Tuning a small binder against ribosomal protein uS8

The target is uS8 from Dehalococcoides mccartyi, a protein of the small ribosomal subunit. The site is a patch of loops bordered by helix and strand.

Target sequence: MISDPIADMLTRIRNGVMARHEVVIMPASRMKQYLAKVMKQEGFIAGYEVIGAKPKRQLKIVLRYDEGGASFVSGLERISKPGLRVYVQRGEIPRVYGGLGVAIVSTSKGVMTGSQAWRQGLGGELLCKVW

Starting binder, 92 residues: HRPTEEERRRTLRALEEYERKAEERNRRVAGDPEGRRAMQEFRDLALPYINRIRALHREGEITIEEFEERMRGAIRGGEEHEREYHERKRRQ

Here is the predicted structure of the unmutated complex.
Amino acid sequence: MISDPIADMLTRIRNGVMARHEVVIMPASRMKQYLAKVMKQEGFIAGYEVIGAKPKRQLKIVLRYDEGGASFVSGLERISKPGLRVYVQRGEIPRVYGGLGVAIVSTSKGVMTGSQAWRQGLGGELLCKVW
Amino acid sequence: HRPTEEERRRTLRALEEYERKAEERNRRVAGDPEGRRAMQEFRDLALPYINRIRALHREGEITIEEFEERMRGAIRGGEEHEREYHERKRRQ
Repeated sequence: MISDPIADMLTRIRNGVMARHEVVIMPASRMKQYLAKVMKQEGFIAGYEVIGAKPKRQLKIVLRYDEGGASFVSGLERISKPGLRVYVQRGEIPRVYGGLGVAIVSTSKGVMTGSQAWRQGLGGELLCKVW
Repeated sequence: HRPTEEERRRTLRALEEYERKAEERNRRVAGDPEGRRAMQEFRDLALPYINRIRALHREGEITIEEFEERMRGAIRGGEEHEREYHERKRRQ
């Protein structure tokens, strides 16, 4: 009954951060794994792994906090939705807070940051912003 | 993959340059409460970002060159944020 699994993922991360949880768990999917990979590479989360067995595999995301207890994730925003997809060309990829955050884009060459897509001359579906 | 002494010096220089530019921006808007709030808003976003990329570099996930480039990006982001403030003031 989840109409937007990506939005659900972002909400679970947001809630986990607000509650200061060490991990968040959600049903696994390839798209969620691609998003987690980008978030890990950009330093927003400490790691992720797929756990459990078919048909109920889970994605475990390990949240990341600094020494003062502040999360490395300040915010997340879902952009493209099943009911209203958002596609952008290279020049339309938004800069998130002047470059302090990232846009995550699904391109023909994979899911990547807006900066990576721009450098490769790619546009695609603007999935979300993370900062 | 721990940072070398030279890499530590380069890290400090990049952080100092960022802070110098941030102080210049703060001074340019110091007389306007809206300007001070706008710069504080940017600083609140920049601090987590800087901490994040320092951690990435410390952990070997990005090179010192990538760290320096991202710090320059934060400087440009601050300049962009200030330009937006000035444009709003002209429209009032």

The binder's second helix lies across target residues E42, G43, F44, F72, Y97 and L100, with support from its third helix. Each variant is built on, and compared with, the best design so far, called the reference. All structures and binding effects here are computed, not measured.

Would R2E hurt the binder's grip? Binder R2 sits in a loop, without lasting target contact.

Result: No, predicted binding holds steady, and the reference stays. The glutamate makes no lasting contact either, so reversing this charge seems to matter little.

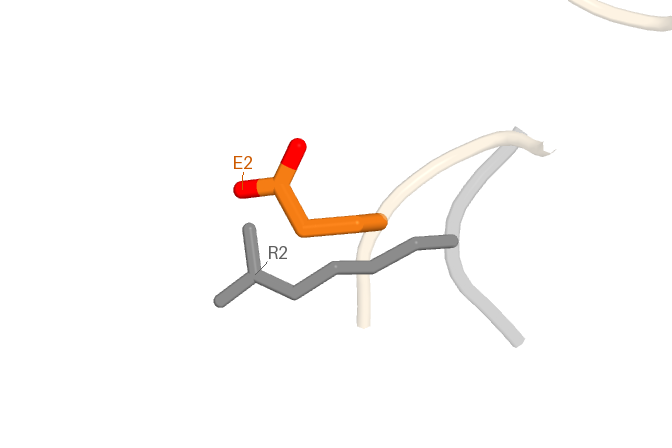
R2E, with no target residue near enough to draw; close-ups show old side chains in gray, new ones in orange and target residues in blue. Dashes in these pictures mark polar contacts in a single prediction; the text follows the consensus of the predictions, so the two can differ.

Do F42V and L56Y strengthen the hold? On the second helix, F42 rests against target L100, and L56 against target E42 and G43.

Result: No, predicted binding gets far weaker, and the binder finds no reliable placement. Valine may fall short of L100, or tyrosine may crowd its spot; the pair cannot tell us which.

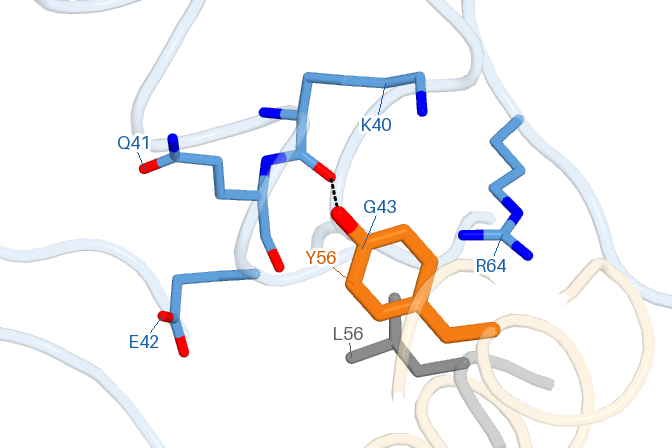
L56Y beside target K40, Q41, E42, G43 and R64.

Does a variant with F42Y and A74F lose affinity? Binder F42 leans on target L100, which A74 on the third helix only grazes.

Result: Yes, predicted affinity falls sharply, leaving no trustworthy model of the complex. Both changes add bulk near L100, so crowding is plausible, though neither is tested alone.

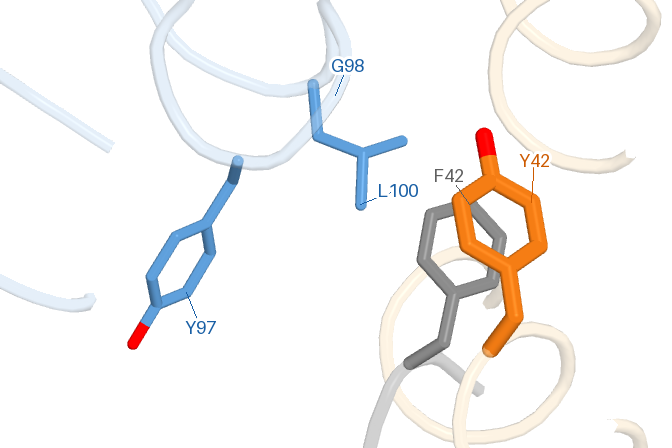
F42Y beside target Y97, G98 and L100.

Does R52Y hurt or help? From the second helix, R52 hydrogen-bonds to the backbone of target E42 and L100 and lies against E42, G43, F44 and F72.

Result: It hurts predicted binding badly, and no clear binding position emerges. A rigid ring probably cannot copy arginine's long reach and branched, hydrogen-bonding tip.

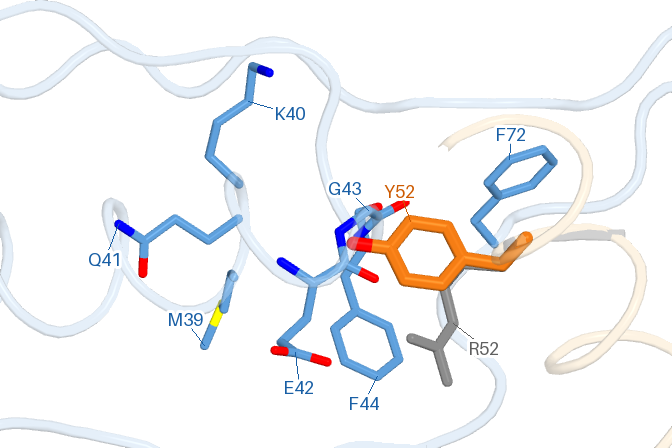
R52Y, laid onto the reference pose, with target M39, K40, Q41, E42, G43, F44 and F72.

Would L56A hurt the grip? Binder L56 covers target E42 and G43.

Result: Yes, predicted binding weakens greatly, and the binder's placement becomes uncertain. Glycine has no side chain, so its exposed backbone likely needs a partner that reaches further than alanine.

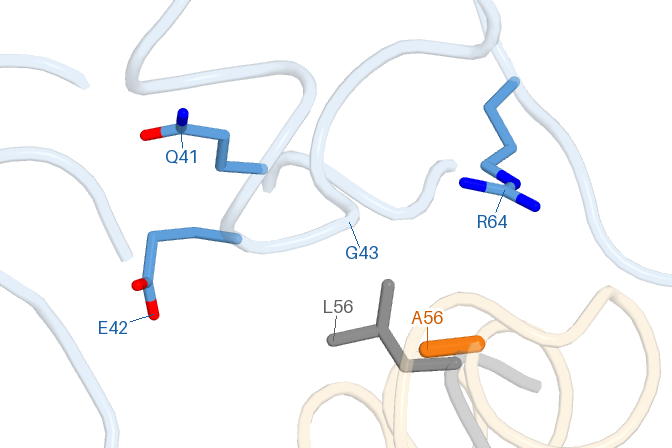
L56A near target Q41, E42, G43 and R64.

Does N51A strengthen the hold? N51, on the second helix, just brushes target D66 and F72.

Result: Yes, predicted binding strengthens, and this variant becomes the reference. A51 settles against F72. A methyl group probably suits that aromatic ring better than a polar amide, and alanine also favors helices.

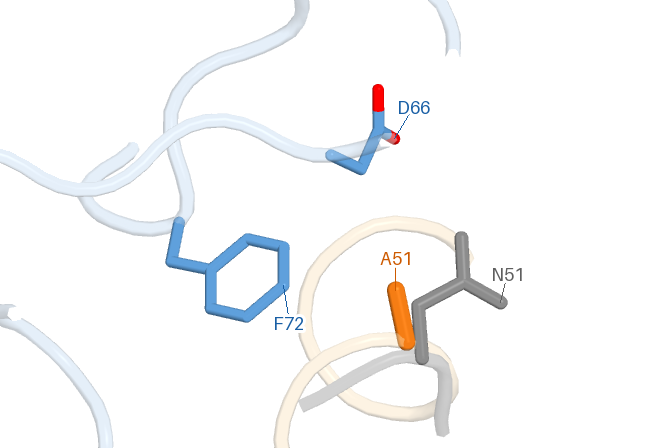
N51A with target D66 and F72.

Does a variant with Y49R and R52Q lose affinity? Y49, on the second helix, lies on target L100, while R52 bonds to the target backbone there and at E42.

Result: Yes, much predicted affinity is lost. The binder shifts: R49 meets target F44 and L100, bonding to the latter's backbone, while Q52 keeps only F72. Binder A55 leaves F72, L56 leaves E42, and R76 approaches the similarly charged target R95. The new arginine, and a new bond from binder R70 to E42's backbone, apparently cannot compensate.

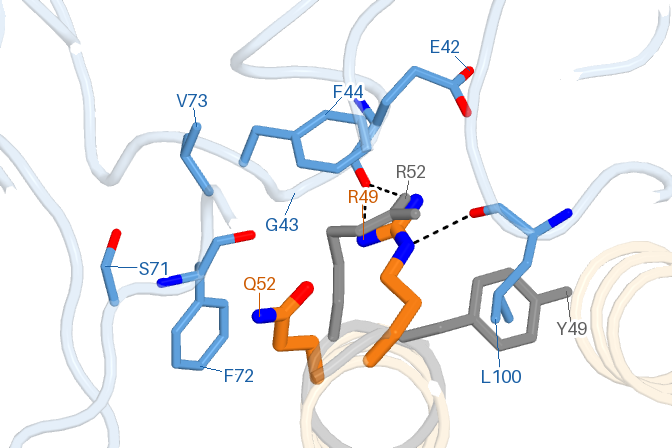
Y49R and R52Q with target E42, G43, F44, S71, F72, V73 and L100.

Does R52E hurt or help? Binder R52 offers hydrogen bonds to the backbone of target E42 and L100.

Result: It hurts, with far weaker predicted binding and no dependable placement. Glutamate cannot donate those bonds, and its negative charge may repel target E42.

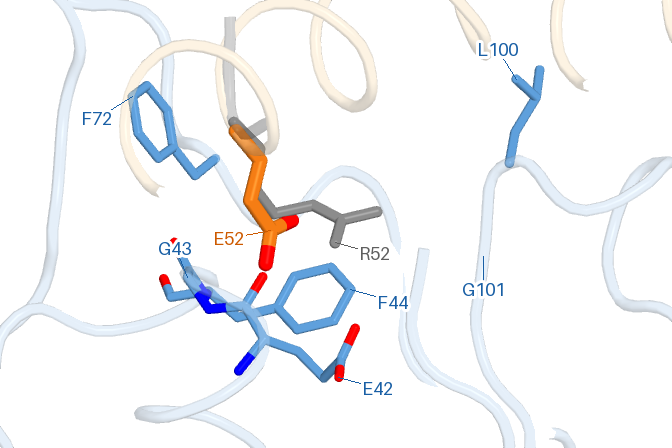
R52E, laid onto the reference pose, with target E42, G43, F44, F72, L100 and G101.

Would R52M hurt the grip? Besides its polar bonds, binder R52 nestles against target E42, G43, F44 and F72.

Result: Yes, predicted binding weakens greatly. Methionine still touches G43, F44 and F72 but makes no hydrogen bonds, and binder L56 slips off E42. New links from binder E61 to target R64 and from binder R70 to E42's backbone do not rescue it. Greasy packing alone seems insufficient here.

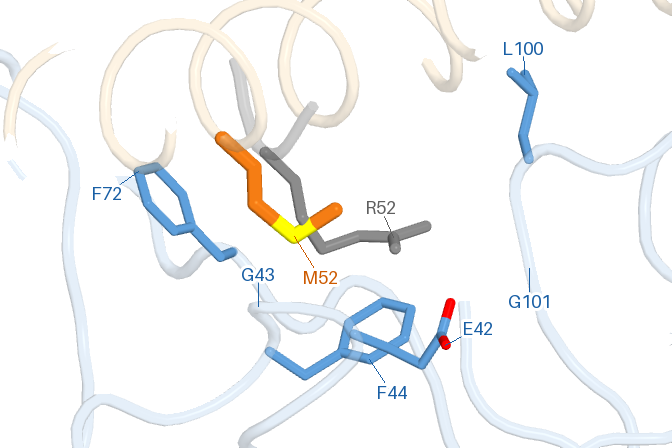
R52M with target E42, G43, F44, F72, L100 and G101.

Do L56K and R70W strengthen the hold? Binder L56 sits on target E42 and G43, and R70, on the third helix, forms a salt bridge with E42.

Result: No, predicted binding gets much weaker. K56 preserves the packing and bonds to target Q41's backbone, but W70 hardly reaches E42. The lost salt bridge is a likely cause, though lysine may share the blame.

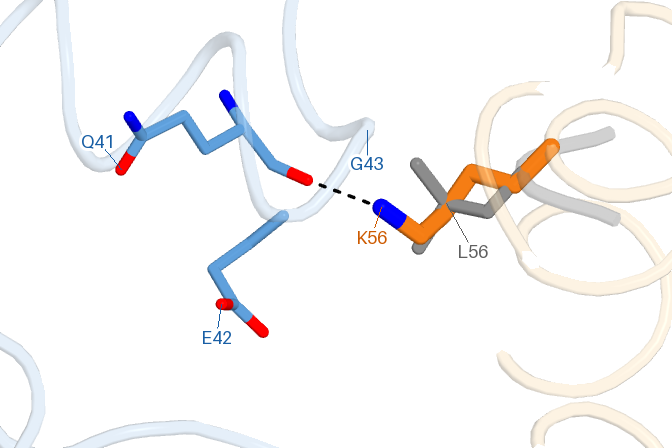
L56K with target Q41, E42 and G43.

Does the A46P variant lose affinity? A46, within the second helix, lightly touches target L100.

Result: Yes, predicted affinity drops steeply, although P46 makes fuller contact with L100. Proline lacks the backbone hydrogen a helix needs, so it may distort the main binding helix.

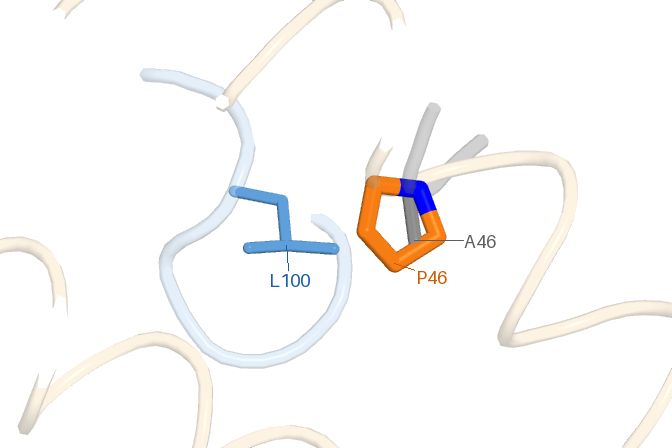
A46P beside target L100.

Do R43D and P48R hurt or help? Both lie on the second helix, where R43 has no lasting target contact and P48 skims target S71 and S74.

Result: They help predicted binding, and both join N51A in the reference. Neither new side chain gains a contact, though binder A46 now rests on target L100. Removing a proline may steady the helix, but the credit cannot be divided.

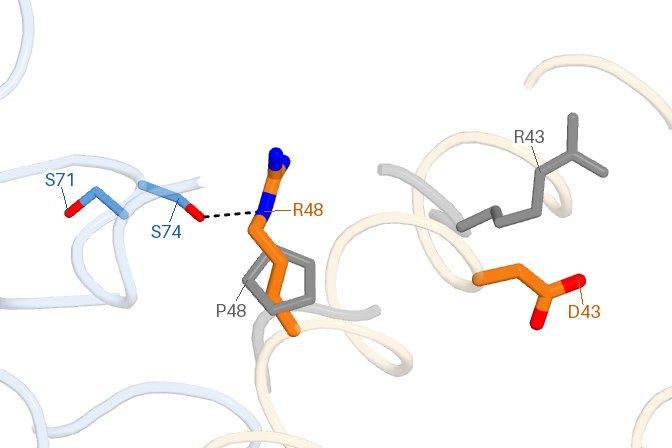
P48R and R43D, with target S71 and S74.

Would A74R hurt the grip? Binder A74 is only marginally in contact with target L100.

Result: Yes, predicted binding is far weaker. The arginine meets target G99 and L100 and bonds to G98's backbone, but brings positive charge near target R95. Repulsion or crowding may outweigh the added contacts.

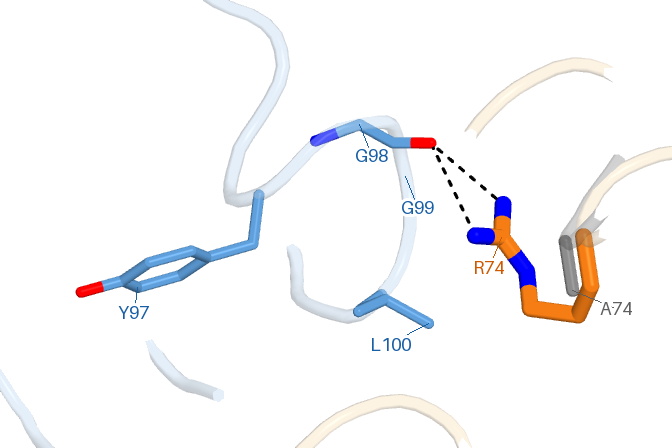
A74R with target Y97, G98, G99 and L100.

Does L45Y strengthen the hold? L45, on the second helix, leans on target Y97.

Result: No, predicted binding gets weaker. Tyrosine keeps Y97, adds target S74, L100 and W131, and bonds to L100's backbone. Binder A74 closes on L100 too, but A46 loses its packing there and R52 its packing on target E42. The larger ring may win contacts at its neighbors' expense.

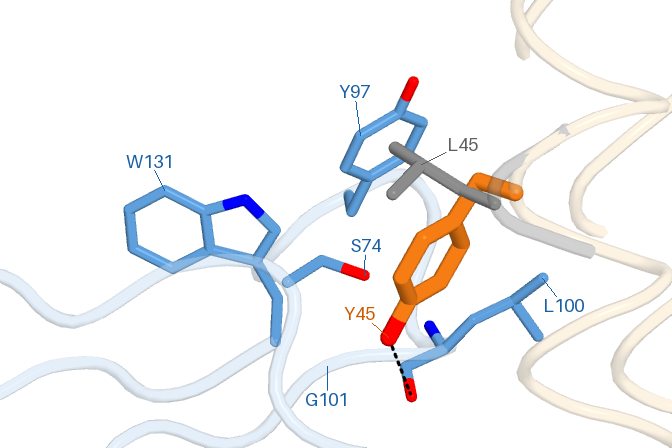
L45Y with target S74, Y97, L100, G101 and W131.

Does R52Y lose affinity on the current reference? Binder R52 still links the backbone of target E42 and L100.

Result: Yes, predicted affinity again plunges, with no convincing placement. The changes adopted since apparently leave the need for arginine intact.

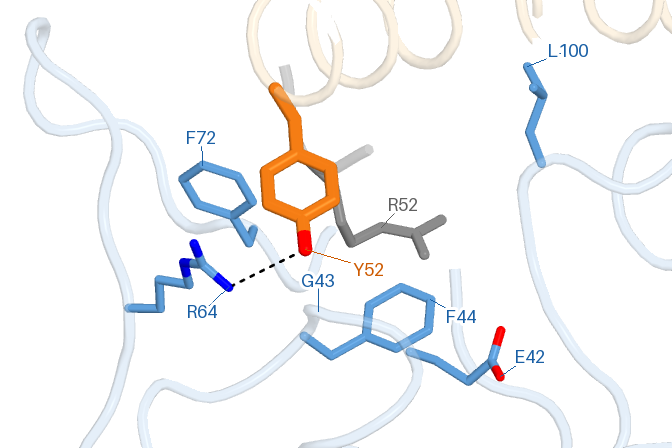
R52Y with target E42, G43, F44, R64, F72 and L100.

Do R52L and E80P hurt or help? Binder R52 sits against target E42, G43, F44 and F72, and E80, on the third helix, forms a salt bridge with target R95.

Result: They hurt predicted binding severely, and the complex cannot be modelled with confidence. Leucine cannot make arginine's hydrogen bonds, while proline removes a charge partner and may kink the helix. Either could be responsible.

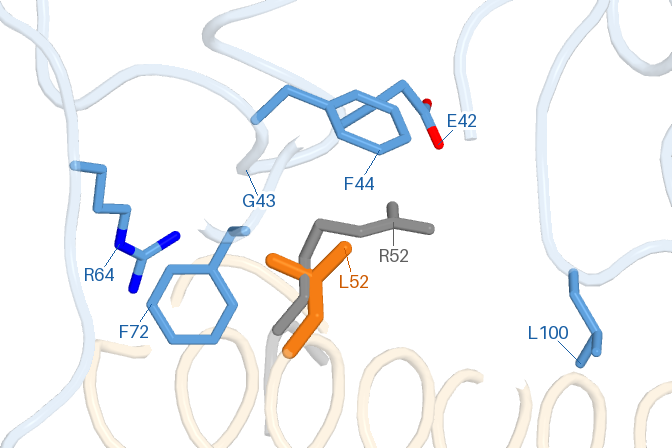
R52L with target E42, G43, F44, R64, F72 and L100.

The best design carries R43D, P48R and N51A. It is predicted to bind far better than the start, with a confidently modelled interface.

Final sequence: HRPTEEERRRTLRALEEYERKAEERNRRVAGDPEGRRAMQEFDDLALRYIARIRALHREGEITIEEFEERMRGAIRGGEEHEREYHERKRRQ

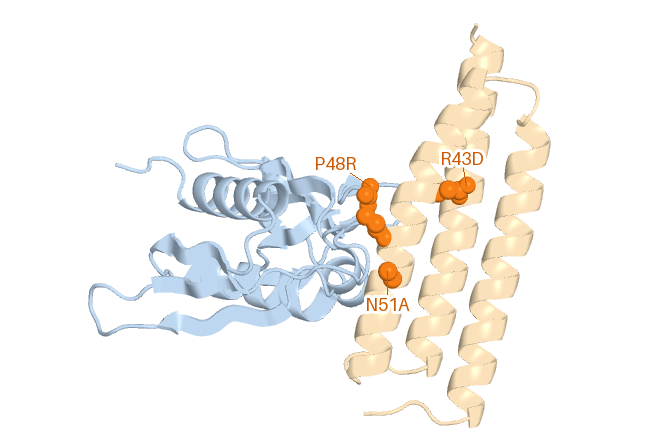
The final complex, with the target pale blue, the binder pale orange and changed side chains as orange spheres.

So what does this target want? Above all, the predictions favor arginine at binder position 52, bonding to the backbone of target E42 and L100 while lying against G43, F44 and F72. Around it they favor fitted nonpolar contacts: binder A51 and A55 on F72, L56 on E42 and G43, L45 on Y97, and F42, A46 and Y49 on L100. Salt bridges complete the modelled interface, joining binder R70, E59, E61 and E80 to target E42, R64, K40 and R95 respectively, though none is tested alone.

The predictions argue against replacing R52, trimming L56, adding bulk at binder positions 45 or 74, putting positive charge near target R95, and placing proline within the main binding helix.